# Tuning a nanobody loop against a Burkholderiales metal transporter

A glycine lay in the middle of the site, in a strand of the target, and with no side chain to offer it met the binder through backbone hydrogen bonds. The target was a metal transporter from Burkholderiales, or possibly one domain of it, and the binder was a nanobody.

The target sequence: MKVLHSLAFALIAASAAGAQAQTSKDGMSSMQPPAAGQPAAVMMTDAVVQKIDTANGVIVLKHGDIPNLAMPPMTMGFDVADKKMLDSVKPGDKVRFHVEVVKGKPTVMHLEPAR

The starting nanobody: QVQLVESGGGMVQPGGSLRLSCAASGFTFSDDPMSWVRRAPGKGPEWVSTIEPSGDSTSYADSVKGRFTISRDNAKNTLYLQMNSLKPEDTALYYCARIRIDPGPGGGSHWGQGTQVTVSS

This is the structural model for those sequences.
């Protein structure tokens, strides 16, 4: 988790070192020099699936740091926003997920296989 | 139905102390880890502390270590947070949280409605 935060802060340091390069080519890219690529707005967390309860729409994850909750690695059960998310995962799978708190329930809003 | 009702919040001066309580019902309290989570104005949720079912093992966010103490009374189905040496940055809505590690009826993990803590001179 710190690596992802460090990466973002490293972009700041790199920009200080390379401010000249725009983009040195004439204004061709100056009208569209990208901001340092827009990261996905959604924070993702790595986890290993421990248990799945399809009937109740619950997934138990052994997860890493959850940046948007400042939560350390632990194992906990989450509701899922859409039970169809559970159709393609099984215990032991490595996944990435995004969690939000919905009406007092930490809820998996996005779930994908780890790359 | 799972209910988590927090209490004990209020206004205190910097350096002061508060003790939060959370009354739990609708599940077997002694089976589950419990946590405190807080949300400061304009910020997202921040985990504060977790206590294991027996009460023998606890963990804390770095920002509160040495100042806050989590505890539980399994006979009374109550979770506590003793907060000492309070700072303005501790101002937040504090939520009691049930951590589910064995799924079953009632869904996943739950948070209560919260109790407000305001640290200001």
């Amino acid at each position: 988790m710190k690596v992802l935060h460090s990466l973002a802060f490293a972009l700041i340091a790199a920009s200080a070192a390379g401010a000249q390069a725009q983009t040195s080519k004439d204004g061709m890219s100056s009208m569209q020099p990208p901001a340092a690529g827009q990261p996905a707005a959604v924070m993702m967390t790595d986890a290993v699936v421990q248990k799945i309860d399809t009937a109740n729409g619950v997934i138990v994850l052994k997860h890493g740091d959850i940046p948007n909750l400042a939560m350390p690695p632990m194992t906990m059960g989450f509701d899922v926003a859409d039970k169809k998310m559970l159709d393609s995962v099984k215990p032991g799978d490595k996944v990435r997920f995004h969690v939000e708190v919905v009406k007092g329930k930490p809820t998996v809003m996005h779930l994908e296989p780890a790359r | 139905q799972v209910q988590l009702v927090e209490s004990g919040g209020g206004m205190v001066q910097p350096g002061g102390s508060l003790r939060l309580s959370c009354a739990a019902s609708g599940f077997t309290f002694s089976d589950d880890p419990m946590s405190w989570v807080r949300r400061a104005p304009g910020k997202g949720p921040e985990w504060v502390s977790t206590i294991e079912p027996s009460g023998d093992s606890t963990s804390y966010a770095d920002s509160v270590k040495g100042r806050f103490t989590i505890s539980r009374d399994n006979a009374k189905n109550t979770l506590y947070l003793q907060m000492n040496s309070l700072k303005p940055e501790d101002t937040a809505l504090y939520y009691c949280a049930r951590i589910r590690i064995d799924p079953g009826p009632g869904g996943g993990s739950h948070w209560g409605q919260g109790t407000q803590v305001t640290v200001s001179s």

Every structure and every effect on binding described here was computed, not measured. Residues are numbered sequentially along each chain, without an antibody numbering scheme.

In the starting model, the nanobody's CDR3 loop lay across the target's strands, with its Arg100 and Ser109 both bonded to that glycine, target Gly77. Binder Asp102 formed a salt bridge with target Lys51. The framework joined in on either side: Pro45, Glu46 and Trp47 met the target's stretch from Leu69 to Met74, while Trp111 rested on target Val101, Gly104 and Pro106.

Each candidate carried one substitution in the parent, meaning the best design up to that point.

## P105L

We begin with binder Pro105, which only grazed target Asn56 and was changed to leucine. Predicted affinity was much lower, and the candidate had no reliable placement on the target. With so little contact to lose, the likelier cost was the proline ring's restraint on the loop backbone.

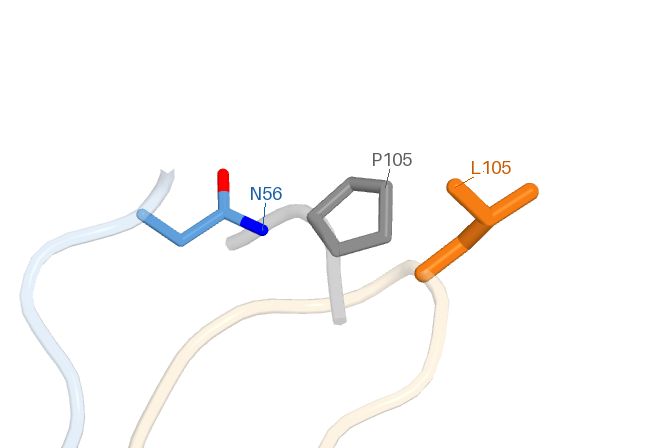
P105L overlaid on the parent's pose near target Asn56, with the old side chain gray, the new one orange and the target's residues blue. In every panel, a dashed line is a polar contact in that particular model; the text counts only contacts that most of the models share.

## I101A

Binder Ile101 leaned on target Thr75 and hydrogen-bonded through its backbone to target Lys51. Trimming it to alanine was predicted to be harmful. The alanine only brushed target Lys51 and Val60, probably because a lone methyl group could not cover the strand surface as isoleucine had.

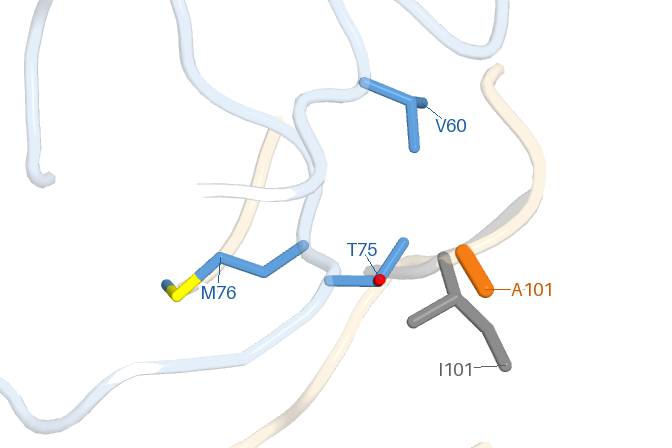
I101A with target Val60, Thr75 and Met76.

## G104Y

Next, tyrosine replaced binder Gly104, whose backbone was hydrogen-bonded to target Asn56. The calculation strongly disfavored this candidate and gave no trustworthy complex. Glycine can adopt backbone angles that strain other residues, and this bend in the loop may have needed them, or simply lacked room for a ring.

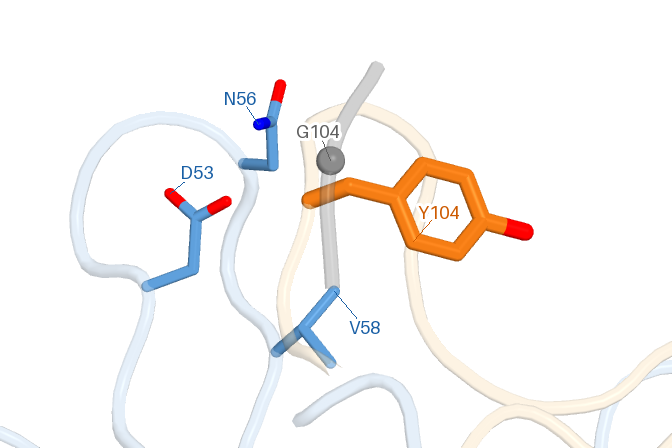
G104Y overlaid on the parent's pose, with target Asp53, Asn56 and Val58.

## I101T

Binder Ile101, with its contacts to target Thr75 and Lys51, was now changed to threonine. The substitution was predicted to be harmless, though without a gain it was not kept. Threonine made only glancing contact with target Lys51, Val60 and Thr75, and binder His110 came away from target Lys105. Threonine branches at its beta carbon, as isoleucine does and alanine does not, so that shape may have mattered more than any particular contact.

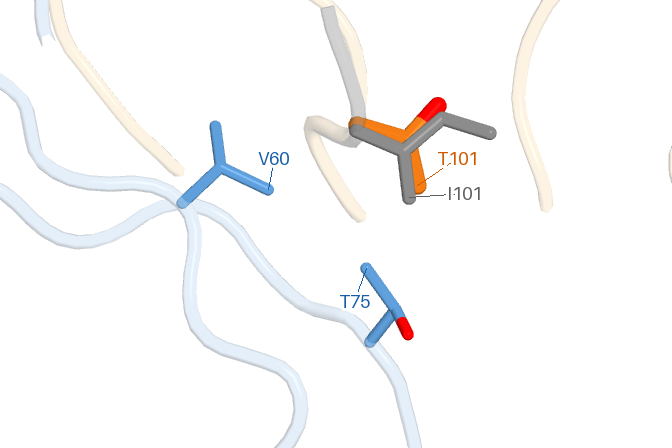
I101T with target Val60 and Thr75, the parent overlaid on the candidate's pose.

## R100Y

Binder Arg100, paired backbone to backbone with target Gly77, became tyrosine. The result was a far poorer predicted binder whose position on the target was uncertain. Tyrosine could in principle make the same backbone bond, so the contacts did not explain the loss.

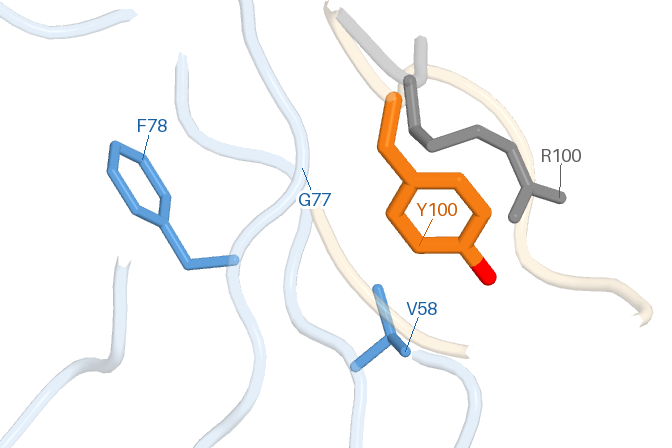
R100Y overlaid on the parent's pose, with target Val58, Gly77 and Phe78.

## I99W

Binder Ile99 sat against target Met76, one hydrophobic side chain on another. With tryptophan in its place, predicted affinity fell sharply, and no convincing complex emerged. The position remained hydrophobic, which suggested a problem of size: the rigid indole may not have fitted over the methionine.

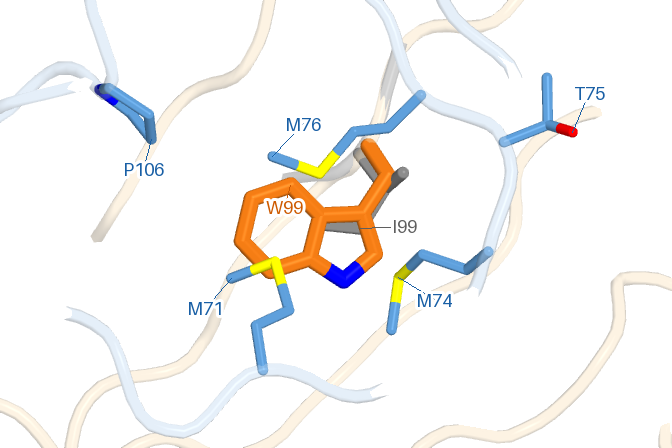
I99W with target Met71, Met74, Thr75, Met76 and Pro106.

## G104T

This candidate put threonine at binder Gly104, the backbone partner of target Asn56. It was predicted to be very harmful, and the nanobody could not be placed with confidence. Since a modest side chain fared as badly as tyrosine, the loop probably depended on glycine's backbone freedom.

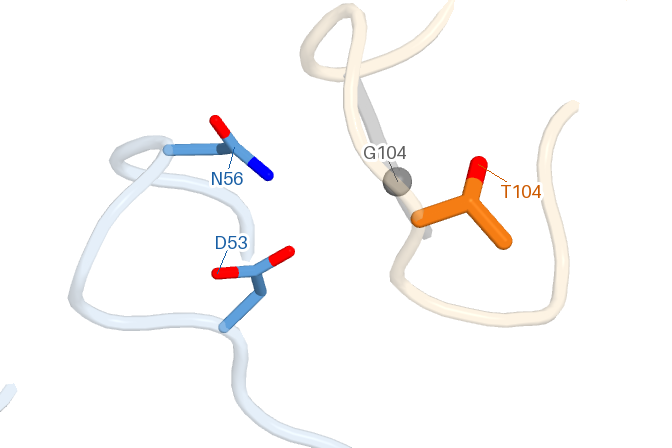
G104T beside target Asp53 and Asn56.

## G107F

Binder Gly107 made light contact with target Asn56, Val58 and Asp79, and was replaced by phenylalanine. This was heavily disfavored by the calculation, which left the binding mode unresolved. Light contact need not mean free space, and the ring may have crowded the target's strands or reshaped the loop.

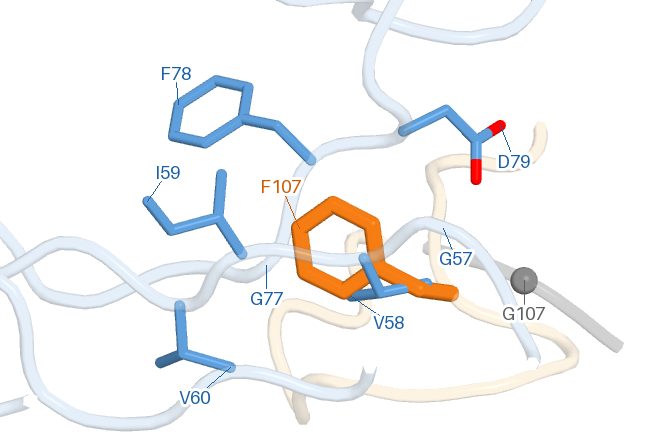
G107F overlaid on the parent's pose, with target residues including Val58, Val60, Phe78 and Asp79.

## G108W

Its neighbor, binder Gly108, made a backbone hydrogen bond to target Asp79. Tryptophan here gave a much poorer predicted binder, with no dependable pose. The loop ran close to the target at this point, and so large a side chain would plausibly have pushed the chains apart.

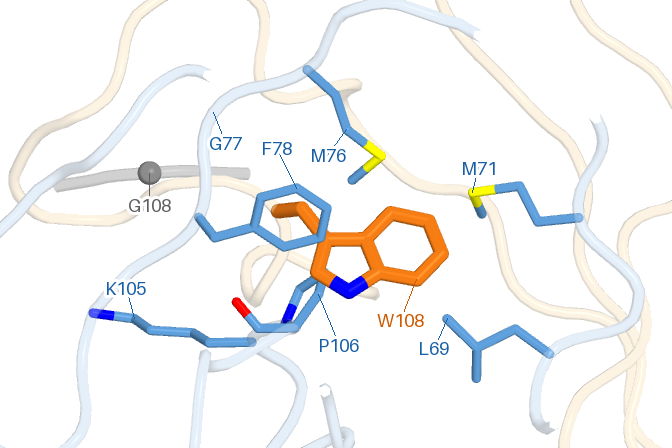
G108W overlaid on the parent's pose, with target residues including Met76, Gly77, Phe78 and Pro106.

## P103Y

Binder Pro103 rested on a patch formed by target Lys51, Asp53, Val58 and Val60. When it became tyrosine, predicted affinity was far lower, and the modelled complex was too uncertain to read. A patch that accommodated proline's compact ring probably could not take a long aromatic group.

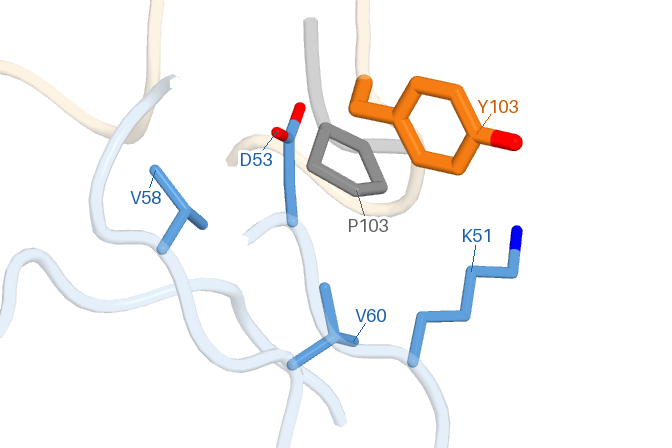
P103Y overlaid on the parent's pose, with target Lys51, Asp53, Val58 and Val60.

## S109I

Binder Ser109 held the backbone of target Gly77 with both its own backbone and its hydroxyl, and also touched target Pro106. Exchanging it for isoleucine was predicted to do great harm. No credible pose remained. Isoleucine has no hydroxyl and brings extra bulk, and either difference could have upset the pairing.

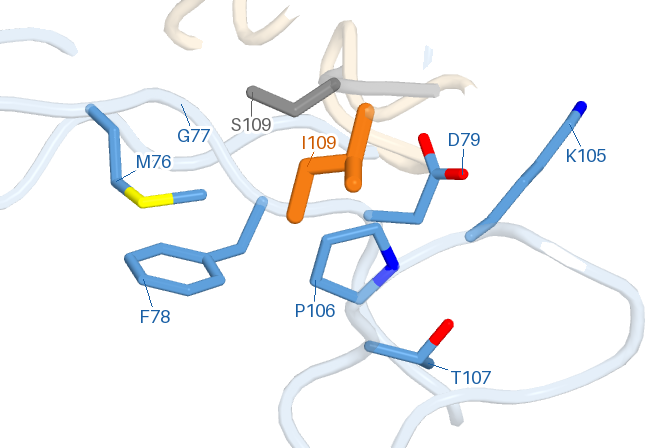
S109I overlaid on the parent's pose, with target residues including Met76, Gly77 and Pro106.

## P103V

Valine was then tried at binder Pro103, over target Lys51, Asp53, Val58 and Val60. The calculation favored it, and this candidate became the parent.

Valine kept the contacts with target Lys51 and Asp53 but gave up those with Val58 and Val60. Elsewhere, binder Ser109 gained contact with target Met76, while the backbone bonds from binder Ile101 to target Lys51 and from binder Gly104 to target Asn56 disappeared. In the new parent, that glycine bonded to target Asp53. A compact side chain without proline's constraint may have let the loop settle differently, though the contacts alone showed no obvious advantage.

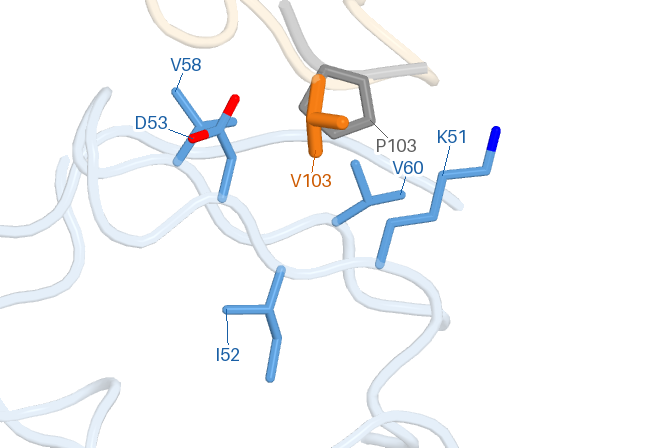
P103V with target Lys51, Ile52, Asp53, Val58 and Val60.

## V103L

The binder's new Val103, lying against target Lys51 and Asp53, was lengthened to leucine. This made a far poorer predicted binder. Leucine reached target Ile52 and Val58 as well, and binder Asp102 pressed against target Lys51. However, backbone hydrogen bonds were lost between binder Trp47 and target Leu69, and between binder Gly104 and target Asp53. The longer side chain seemed to gain local contact by displacing the rest of the nanobody.

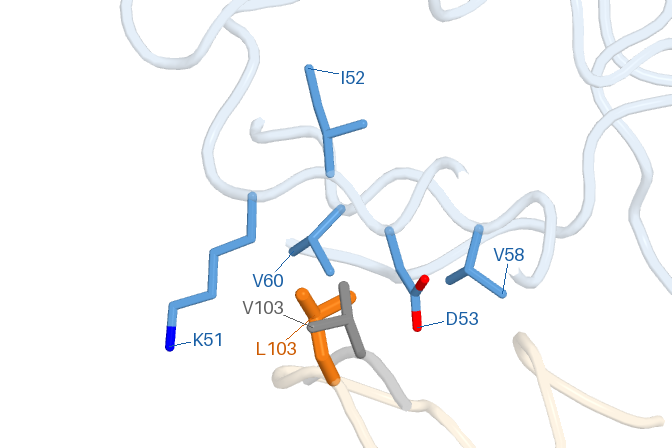
V103L with target Lys51, Ile52, Asp53, Val58 and Val60.

## G108A

Binder Gly108, bonded through its backbone to target Asp79, received just a methyl group. Predicted affinity dropped steeply. The alanine nestled against target Val58, Phe78 and Asp79, but binder Trp111 lost its hold on target Pro106. Taken with the tryptophan result, this suggested that even a small side chain acted as a wedge here.

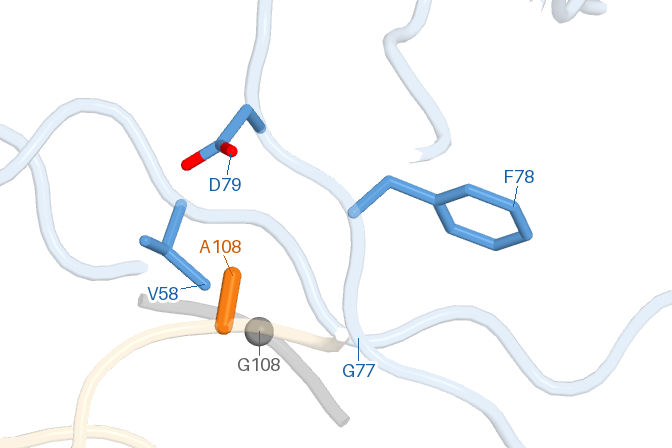
G108A with target Val58, Gly77, Phe78 and Asp79.

## P105G

Binder Pro105, still just skimming target Asn56, was changed to glycine. The candidate was strongly disfavored by the calculation. Glycine made no consistent contact with the target, and although binder Asp102 packed against target Lys51, binder Ser109 parted from target Met76. Both a larger and a smaller residue had now done poorly, which pointed to a role for proline in shaping the loop.

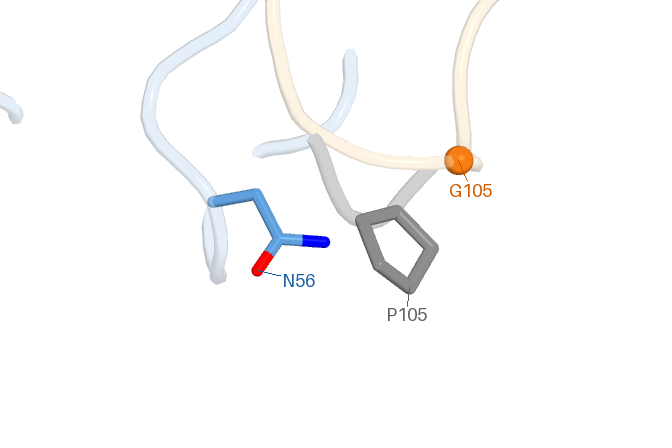
P105G near target Asn56.

## H110Q

At the end of CDR3, binder His110 lay against target Lys105 and was replaced by glutamine. The substitution was predicted to be helpful, and it joined P103V in the parent. Glutamine touched target Gly104, Lys105 and Pro106 only lightly, so no new interaction accounted for the gain. A flexible, neutral, polar side chain may simply have sat more easily beside the lysine than a ring did.

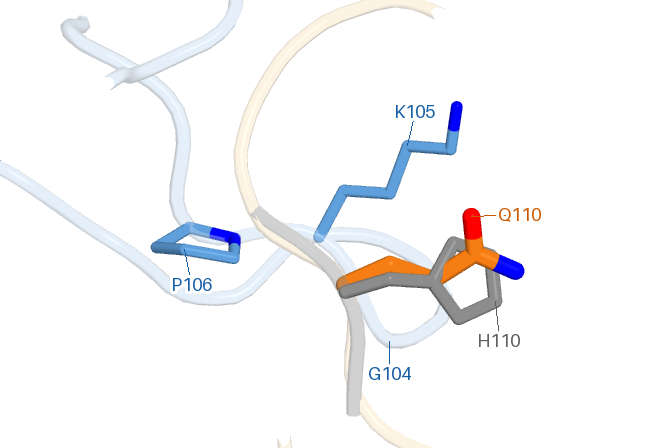
H110Q with target Gly104, Lys105 and Pro106.

## V103P

With Gln110 in place, binder Val103, in contact with target Lys51 and Asp53, was returned to proline. Predicted affinity was essentially unchanged, and the parent kept its valine. Proline recovered target Val58 and Val60, binder Ile101 regained its backbone bond to target Lys51, and binder Gly106 formed one to target Lys105. Valine's earlier advantage therefore appeared to depend on the rest of the loop.

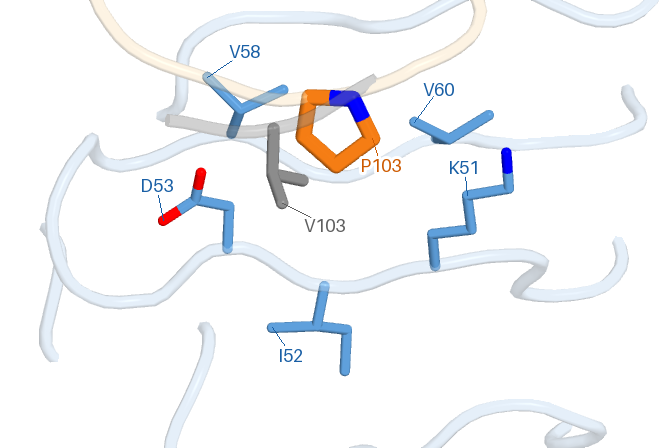
V103P with target Lys51, Ile52, Asp53, Val58 and Val60.

## P105L alongside P103V and H110Q

Leucine was tried again at binder Pro105, at the fringe of target Asn56, now in the parent carrying both substitutions. It gave a poorer predicted binder, though the drop was smaller than before. Leucine found no lasting partner, and binder Trp111 slipped off target Pro106, consistent with a change in loop shape being felt some distance away.

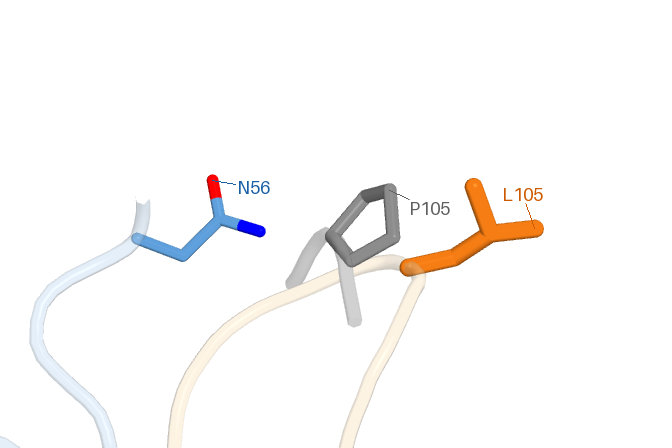
P105L near target Asn56.

## S109Y

Binder Ser109, hydrogen-bonded to target Gly77 and tucked against target Met76 and Pro106, became tyrosine. The calculation disfavored this by a wide margin and produced no reliable complex. Tyrosine has a hydroxyl too, but carries it far from the backbone. Like isoleucine, it was probably too bulky and unable to reproduce serine's short-range bond.

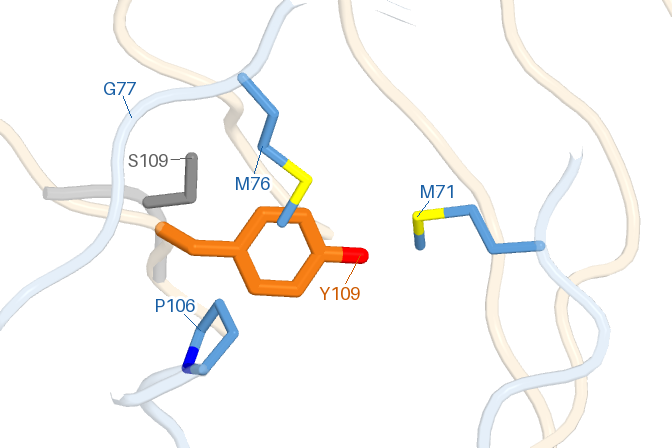
S109Y overlaid on the parent's pose, with target Met71, Met76, Gly77 and Pro106.

## What the predictions favored

The best design overall carried P103V and H110Q. It was a far better predicted binder than the starting nanobody, and its interface was modelled with confidence.

The final sequence: QVQLVESGGGMVQPGGSLRLSCAASGFTFSDDPMSWVRRAPGKGPEWVSTIEPSGDSTSYADSVKGRFTISRDNAKNTLYLQMNSLKPEDTALYYCARIRIDVGPGGGSQWGQGTQVTVSS

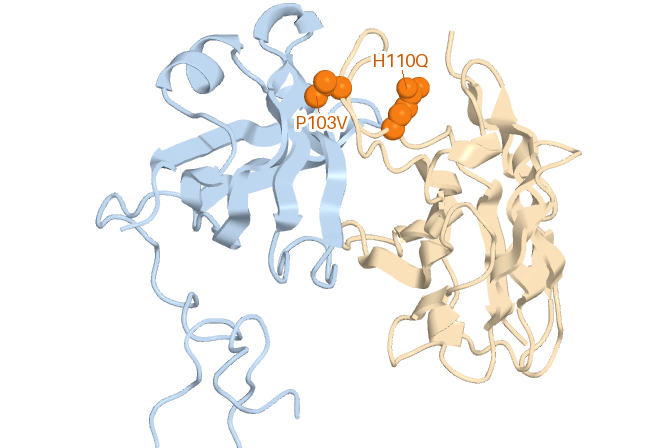
The whole final complex, with the target pale blue, the binder pale orange and the side chains from P103V and H110Q as orange spheres.

For this target, the predictions favored a CDR3 that brought its backbone close to the strands. Binder Arg100 and Ser109 paired with target Gly77, binder Gly104 and Gly108 bonded to target Asp53 and Asp79 respectively, and binder Asp102 matched the charge of target Lys51. Hydrophobic contacts surrounded these bonds, with binder Ile99 on target Met76, binder Pro45 on target Leu69, binder Trp47 on target Met71, Pro72 and Met74, and binder Trp111 on target Val101 and Pro106. The binder's framework residues and Asp102 were never varied, so their importance was inferred from the models alone.

Along the binder's loop, the calculation preferred isoleucine at 99, arginine at 100, a beta-branched residue at 101 and a compact one at 103, where valine and proline were about equal once glutamine occupied 110. It favored that glutamine over histidine, along with glycine at 104, 107 and 108, proline at 105 and serine at 109.

The main thing to avoid was added bulk. Every aromatic residue introduced into the loop greatly lowered predicted affinity, and so did leucine at 103 and alanine at 108, even though both touched more of the target locally. The predictions also argued against treating a residue as spare because it hardly met the target, since binder Pro105 and Gly107 probably gave the loop the shape that let its neighbors make their bonds.